# Side-chain chemistry at an antibody interface with a copper-binding protein

The site considered here, on a copper-binding protein from Erythrobacter aureus, poses a mixed chemical problem. An acidic helix lies between an asparagine-bearing turn and a group of nonpolar residues bordered by an arginine. A binder must compensate charged and polar groups for the water they lose while also fitting against hydrocarbon.

Target sequence: MTNARRFSPIFVATVTPASIATGTAKNGNDYAKMQGATVQQDGKADKTMTVMAFGDQHAEVADHLIEGQPVDLAVQYDGGSLKVIGLPRAKAA

Starting antibody Fv: VH: EVQLVQSGAEVKKPGSSVKVSCKASGGDTSLKTISWVRQAPGQGLEWMGGYKRVRDTRNYAQKFQGRVTITADESTSTAYMELSSLRSEDTAVYYCARRPPLRYDPNKYNGGGLAYWGQGTLVTVSS VL: DIQMTQSPSSLSASVGDRVTITCRASQSVDSQLNWYQQKPGKAPKLLIYDASNLESGVPSRFSGSGSGTDFTLTISSLQPEDFATYYCQQYYSVIRTFGQGTKLEIK

Predicted structure:
């Protein structure tokens, strides 16, 4: 009860994958690994990071992942890399 | 908001096949993922299988491997589940279900839960 | 396939009671565990996703906790409309599985 779950913020970043490797994890879920991706966030210096999409998140975003092409993704830090949470909501008018 | 509308009830003889349709409408109608779940009278929910568009992947529960086929037609936003070699034990309500379309919320995210369900299709197998 | 075992299989409780339903996985499913409510004649309704996240439109008296193999659904103050059967479901494996269900009857 006293151990509240540590919750890394989810944020939107523009991710430009340098390379995309796909595979299947031991639990049977497919993934996409974006090695060397450029990660851009408003007000912050650009970063180069690994960005991972697993399982259902991979299935939902895969059509948008193209090497060298920027894509806006909702992401969360996960042990020194980013994991994909989904596509961001369209900006409210 | 997306709605999943399934084909109508069917009465089948043992040994035959049934094909149930599930059409997505009224929102994001893409069939990036879909699941099929059944429920026999008085029994619990049973996941049968799922489809993922990204690699044209189908995964079936071991119990149904070899008897179930899930297909999707993107042009009509319709998924299908076909169950062959029907037995009386296959009498059940068959549901299609999917996770929500991707939506970002600053404090929440699209989870892996099946938020959208069809109305169900009763398939009765009797001689 | 990962087996999901719910406890209890059924229970009766009074309006206002705190109700706890547990779900145990045969192997770790991390936090990839959902809870559903189903009323007779209707499709299941998602209550909790990913162990502890409340689905939009679900009353705050519902909560979920756990990770790994042991998960709990709690209703803090039972209401008459909470009469239903409750299912847990893992999606850690591409072969999803449901628990056998817990039927909740209101006295």

Residues are numbered sequentially along each chain, not by an antibody convention. Each candidate applies one or more swaps to the running best, initially the starting design. All structures and binding outcomes described here are computed, and none is measured.

1. Heavy-chain Y104K replaces a CDR-H3 tyrosine that hydrogen-bonds to the backbone of target I10 and lies against I10, V12, A74 and P88. Given this swap, predicted binding drops. The candidate cannot be placed reliably on the target, but a flexible, charged lysine is plausibly a poor substitute for a ring on this nonpolar patch.

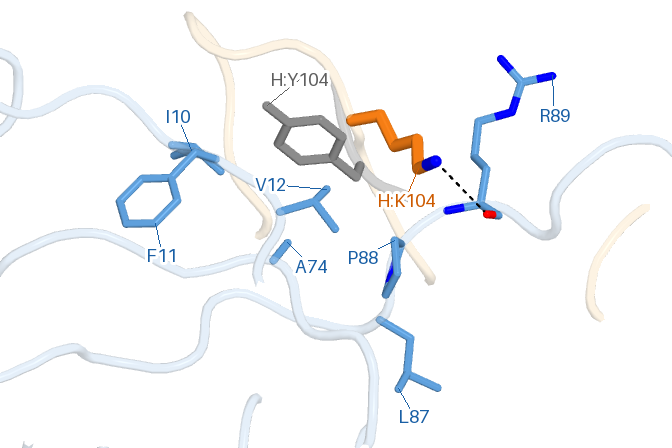
Heavy-chain Y104K, with the old side chain gray and the new one orange, near target I10, V12, A74 and P88 in blue. The close-ups each come from a single predicted structure, whose polar contacts are dashed; the text follows the consensus of the predictions, so the two can differ.

2. Heavy-chain R53G/R99Y removes arginines that form salt bridges to the target helix: R53 in CDR-H2 pairs with D63, while R99 in CDR-H3 pairs with D56 and also contacts E60. The double swap compromises predicted affinity and leaves the binding geometry uncertain. Lost charge pairing is a likely cause, although the two effects cannot be separated.

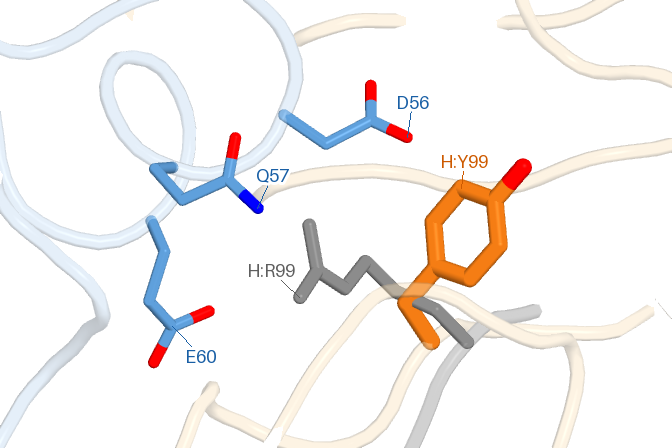
Heavy-chain R99Y beside target D56, Q57 and E60.

3. Heavy-chain L102P/light-chain Y92G changes a CDR-H3 leucine resting on target E60 and G86, and a CDR-L3 tyrosine that covers target N27 and hydrogen-bonds through its backbone to N27 and N29. Once these swaps are introduced, the antibody becomes a weaker binder in the model. No dependable pose emerges. Proline restricts a backbone and glycine loosens it, so either could disturb a contacting loop.

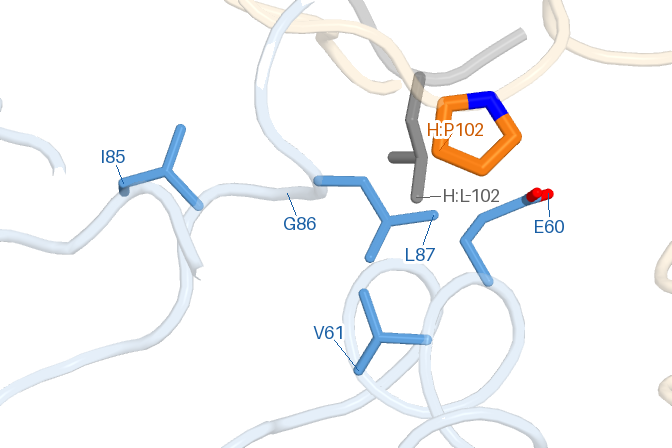
Heavy-chain L102P near target E60, G86 and L87.

4. Heavy-chain L102R changes only the leucine that meets target E60 and G86. As a result, predicted affinity is neither gained nor lost, and the swap is not kept. The arginine merely grazes target A90, and heavy-chain R99 loses its salt bridge to target D56. The contacts do not explain why these losses are tolerated.

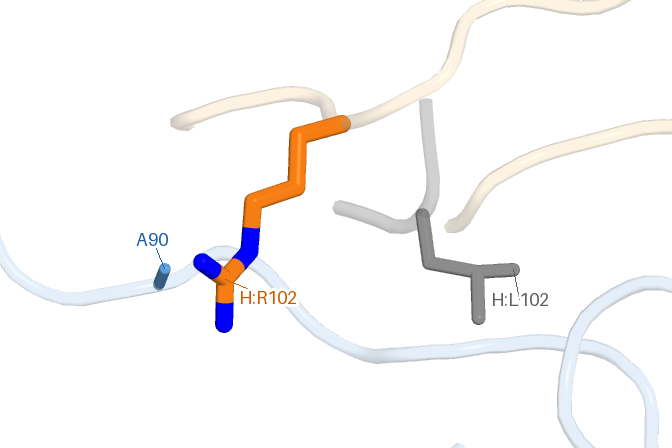
Heavy-chain L102R near target A90, with the old binder superimposed on the new pose.

5. Heavy-chain R99L/R103Q neutralizes two CDR-H3 arginines, the first engaging target D56 and E60 and the second lying against target R89. For this pair, the model expects binding to fall. The new contacts are unresolved. Leucine cannot reproduce the salt bridge to D56, which may matter, but the glutamine could also contribute.

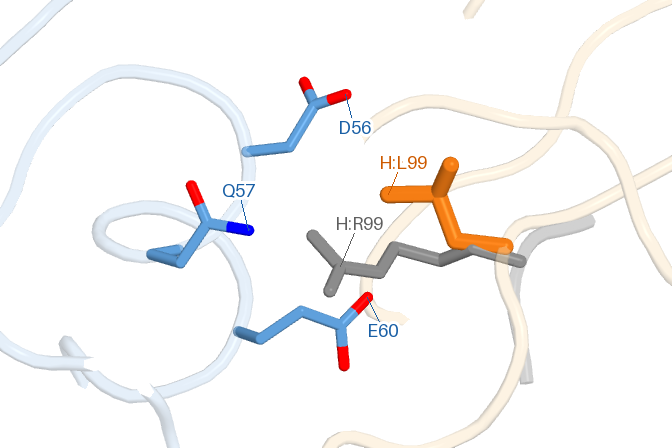
Heavy-chain R99L beside target D56, Q57 and E60.

6. Heavy-chain T33P/G112D alters a CDR-H1 threonine hydrogen-bonded to target E60 and a CDR-H3 glycine in marginal contact with target D56. Modelled binding, given both swaps, drops. Without a trustworthy structure, two explanations remain open: proline removes the bonding hydroxyl, and aspartate may bring negative charge close to D56.

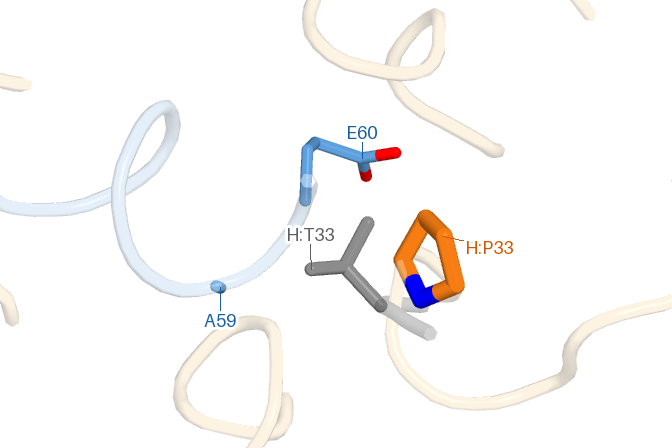
Heavy-chain T33P near target A59 and E60, with the candidate superimposed on the earlier pose.

7. Heavy-chain R55S/Y104R replaces the CDR-H2 arginine salt-bridged to target D30 and the tyrosine on the patch around target I10. The combination compromises computed affinity, and the model settles on no clear arrangement. The cost may come from the missing ion pair, from placing charge on nonpolar surface, or from both.

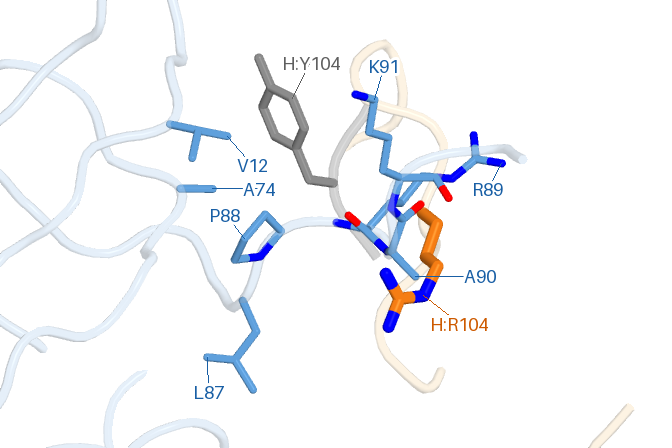
Heavy-chain Y104R near target V12, A74, P88 and R89, with the candidate superimposed on the earlier pose.

8. Heavy-chain R99D/light-chain V94E puts acids in place of the arginine paired with target D56 and a CDR-L3 valine touching target G28 and N29. Once both are introduced, the antibody is predicted to become a weaker binder. Its placement is uncertain, but repulsion from an already acidic surface is a reasonable inference, with neither swap singled out.

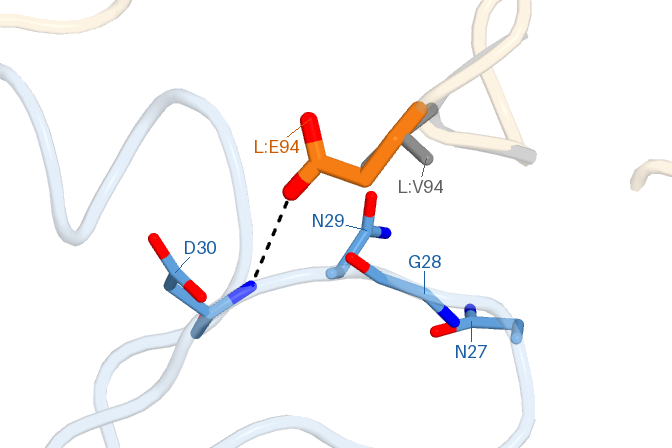
Light-chain V94E beside target N27, G28, N29 and D30.

9. Light-chain S93N enlarges a CDR-L3 serine that only brushes target N27 and N29. Predicted affinity is neither gained nor lost as a result, so the serine stays. Asparagine is equally peripheral, which probably explains the tolerance. Elsewhere, gains such as a salt bridge from heavy-chain K32 to target E60 accompany losses, including the contacts of heavy-chain Y104 with target V12 and P88.

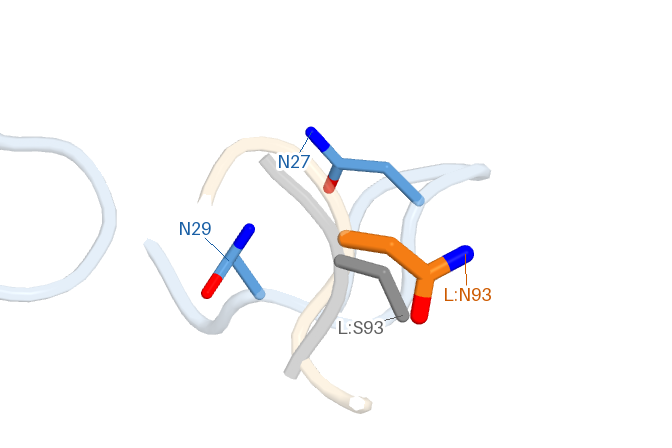
Light-chain S93N beside target N27 and N29.

10. Heavy-chain K32S shortens a CDR-H1 lysine that lies along target E60 and hydrogen-bonds to its backbone. For this swap, the model expects binding to hold, and the starting design remains the running best. Serine scarcely reaches E60, and heavy-chain Y104 again leaves target V12 and P88. New backbone hydrogen bonds from heavy-chain L102 to target E60 and L87 may compensate.

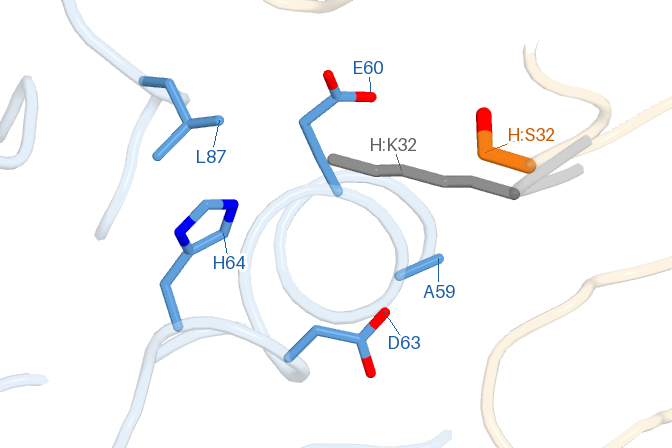
Heavy-chain K32S near target A59, E60, D63 and H64.

11. Heavy-chain R103L/light-chain Y91R replaces the arginine against target R89 and a CDR-L3 tyrosine at the fringe of target N29 and D56. Given these swaps, predicted binding rises, and the candidate becomes the running best. L103 keeps the contact with R89, while R91 forms a salt bridge to D56. Heavy-chain K52 loses its own bridge to D56, and heavy-chain K32 gains one to target E60. Relief of like-charge repulsion and the new pairing at D56 are both plausible causes, but neither swap is tested alone.

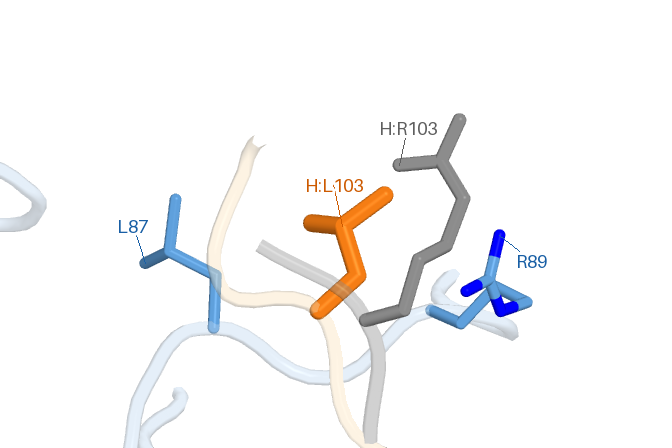
Heavy-chain R103L beside target L87 and R89.

12. Heavy-chain K32R exchanges the lysine that now holds target E60 by packing, a hydrogen bond and a salt bridge. The swap leaves predicted affinity about the same and is not carried forward. Arginine makes no persistent contact with the target. Together with the serine result, this suggests that the lysine's interactions are dispensable.

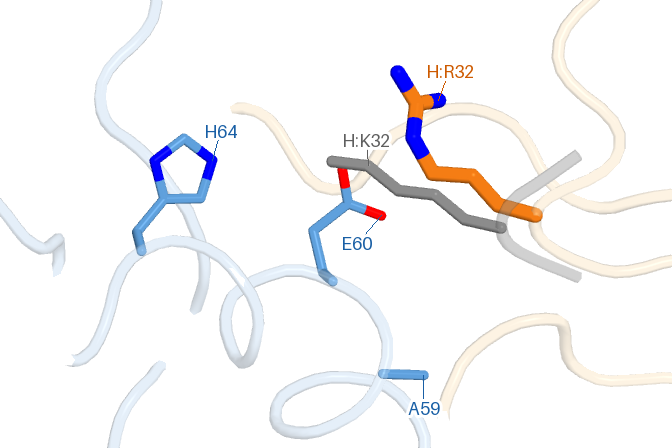
Heavy-chain K32R near target A59, E60 and H64.

13. Heavy-chain P106G replaces a CDR-H3 proline that has no lasting contact with the target. Once it is introduced, the antibody becomes a tighter binder in the model, and this candidate is the new running best. Glycine also stays clear of the target. Heavy-chain D105 loses a salt bridge to target R89, but heavy-chain K108 no longer sits close to that like charge. A freer loop may therefore avoid strain or repulsion, though the contacts alone do not settle this.

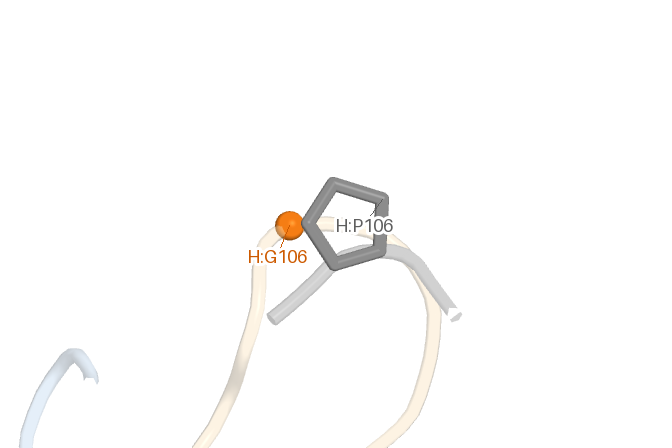
Heavy-chain P106G, with no target residue near enough to be drawn.

14. Heavy-chain P101L changes another CDR-H3 proline, this one in glancing contact with target E60. As a result, predicted affinity is lost, and the proline is retained. Leucine rests more fully on E60, but heavy-chain R99 loses its salt bridge to target D56. Because candidate 4 tolerates that loss, it is unlikely to be the whole explanation, and the proline may also help shape the loop.

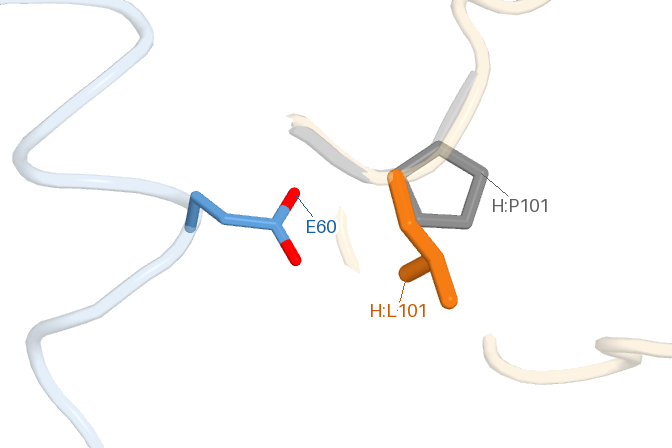
Heavy-chain P101L beside target E60.

15. Heavy-chain G112P replaces the glycine that just reaches target D56. For this swap, the model expects binding to rise, and it joins the running best. Proline packs against D56, heavy-chain R99 gains contact with target E60, and heavy-chain Y109 hydrogen-bonds to target Q57 and the backbone of I85. The uncharged ring probably fills space beside the aspartate while steadying CDR-H3.

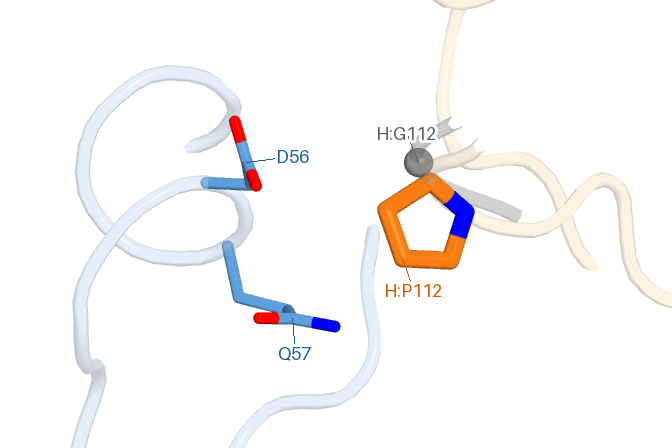
Heavy-chain G112P beside target D56 and Q57.

16. Heavy-chain Y104K recurs in the remodelled loop, where the tyrosine contacts target I10, V12 and A74, hydrogen-bonds to the I10 backbone, and pairs its main chain with those of target L87 and R89. Given this swap, predicted binding drops sharply. Lysine only skims R89, and heavy-chain K32 and R99 lose packing against target E60. New contacts, including a salt bridge from heavy-chain D105 to R89, apparently cannot replace the ring as an anchor.

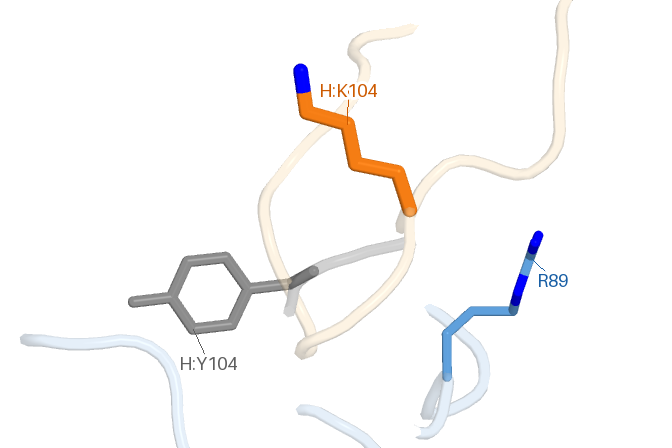
Heavy-chain Y104K near target R89, with the old binder superimposed on the new pose.

17. Light-chain V94S changes a valine that now touches target G28 and shares a main-chain hydrogen bond with target N27. The swap spares predicted affinity without improving it, so valine is kept. Serine preserves those interactions, hydrogen-bonds to the G28 backbone and reaches target N29, while heavy-chain T57 bonds to target D30. The added hydrogen bonds may only repay the cost of displacing water.

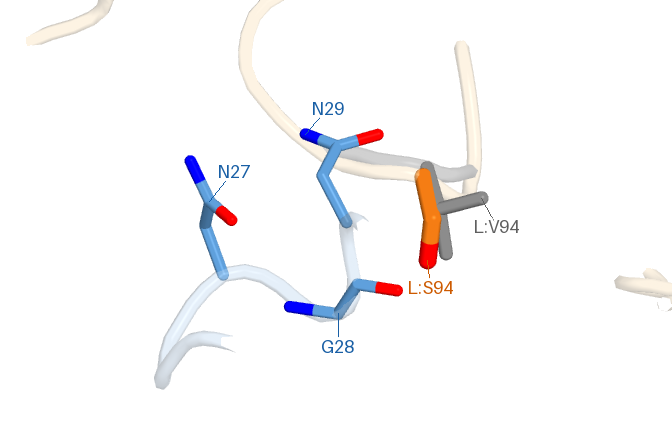
Light-chain V94S beside target N27, G28 and N29.

18. Heavy-chain Y104T puts a small hydroxyl-bearing residue in place of the tyrosine spanning target I10, V12 and A74. Once it is introduced, the antibody is predicted to become a far weaker binder. Threonine retains A74 and the main-chain bonds to target L87 and R89, but loses I10 and V12, and heavy-chain Y109 also parts from I10. Since threonine is neutral, charge alone cannot explain the results at this position. The reach and shape of tyrosine seem to matter.

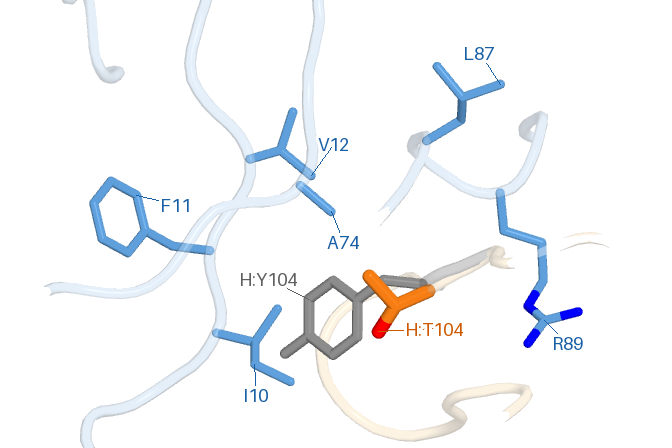
Heavy-chain Y104T near target I10, V12, A74, L87 and R89.

The overall best is candidate 15, which carries heavy-chain R103L/P106G/G112P and light-chain Y91R. It is predicted to bind far better than the starting design, and its interface is modelled with confidence.

Final sequence: VH: EVQLVQSGAEVKKPGSSVKVSCKASGGDTSLKTISWVRQAPGQGLEWMGGYKRVRDTRNYAQKFQGRVTITADESTSTAYMELSSLRSEDTAVYYCARRPPLLYDGNKYNGPGLAYWGQGTLVTVSS VL: DIQMTQSPSSLSASVGDRVTITCRASQSVDSQLNWYQQKPGKAPKLLIYDASNLESGVPSRFSGSGSGTDFTLTISSLQPEDFATYYCQQRYSVIRTFGQGTKLEIK

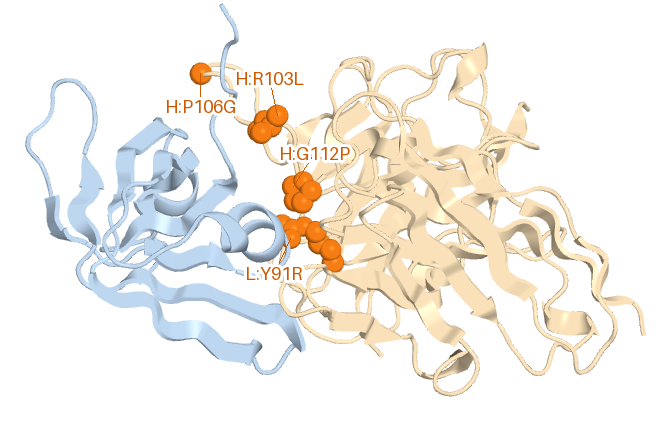
The whole final complex, with the target pale blue, the binder pale orange and side chains that differ from the start shown as orange spheres.

The predictions most clearly favor tyrosine at heavy-chain 104, where it covers the nonpolar patch and reaches the backbone of target I10. Heavy-chain Y109 adjoins it on target I10 and I85, and heavy-chain L102 and L103 line the surface from the helix to target L87. For the acidic residues, the predictions favor arginine: heavy-chain R99 and light-chain R91 and R96 around target D56, heavy-chain R53 at target D63, and heavy-chain R55 at target D30. This preference rests on modelled contacts and combined swaps, so individual contributions remain uncertain. Light-chain Y92 and V94 hold the turn around target N27 largely through their backbones.

Within heavy-chain CDR-H3, the favored flexibility depends on position, with proline at 101 and 112 but glycine at 106. Heavy-chain 32 and light-chain 93 and 94 tolerate the single swaps examined. The predictions argue against replacing heavy-chain Y104 with a small or charged residue and, less directly, against removing arginines or adding acids opposite the target's acidic surface.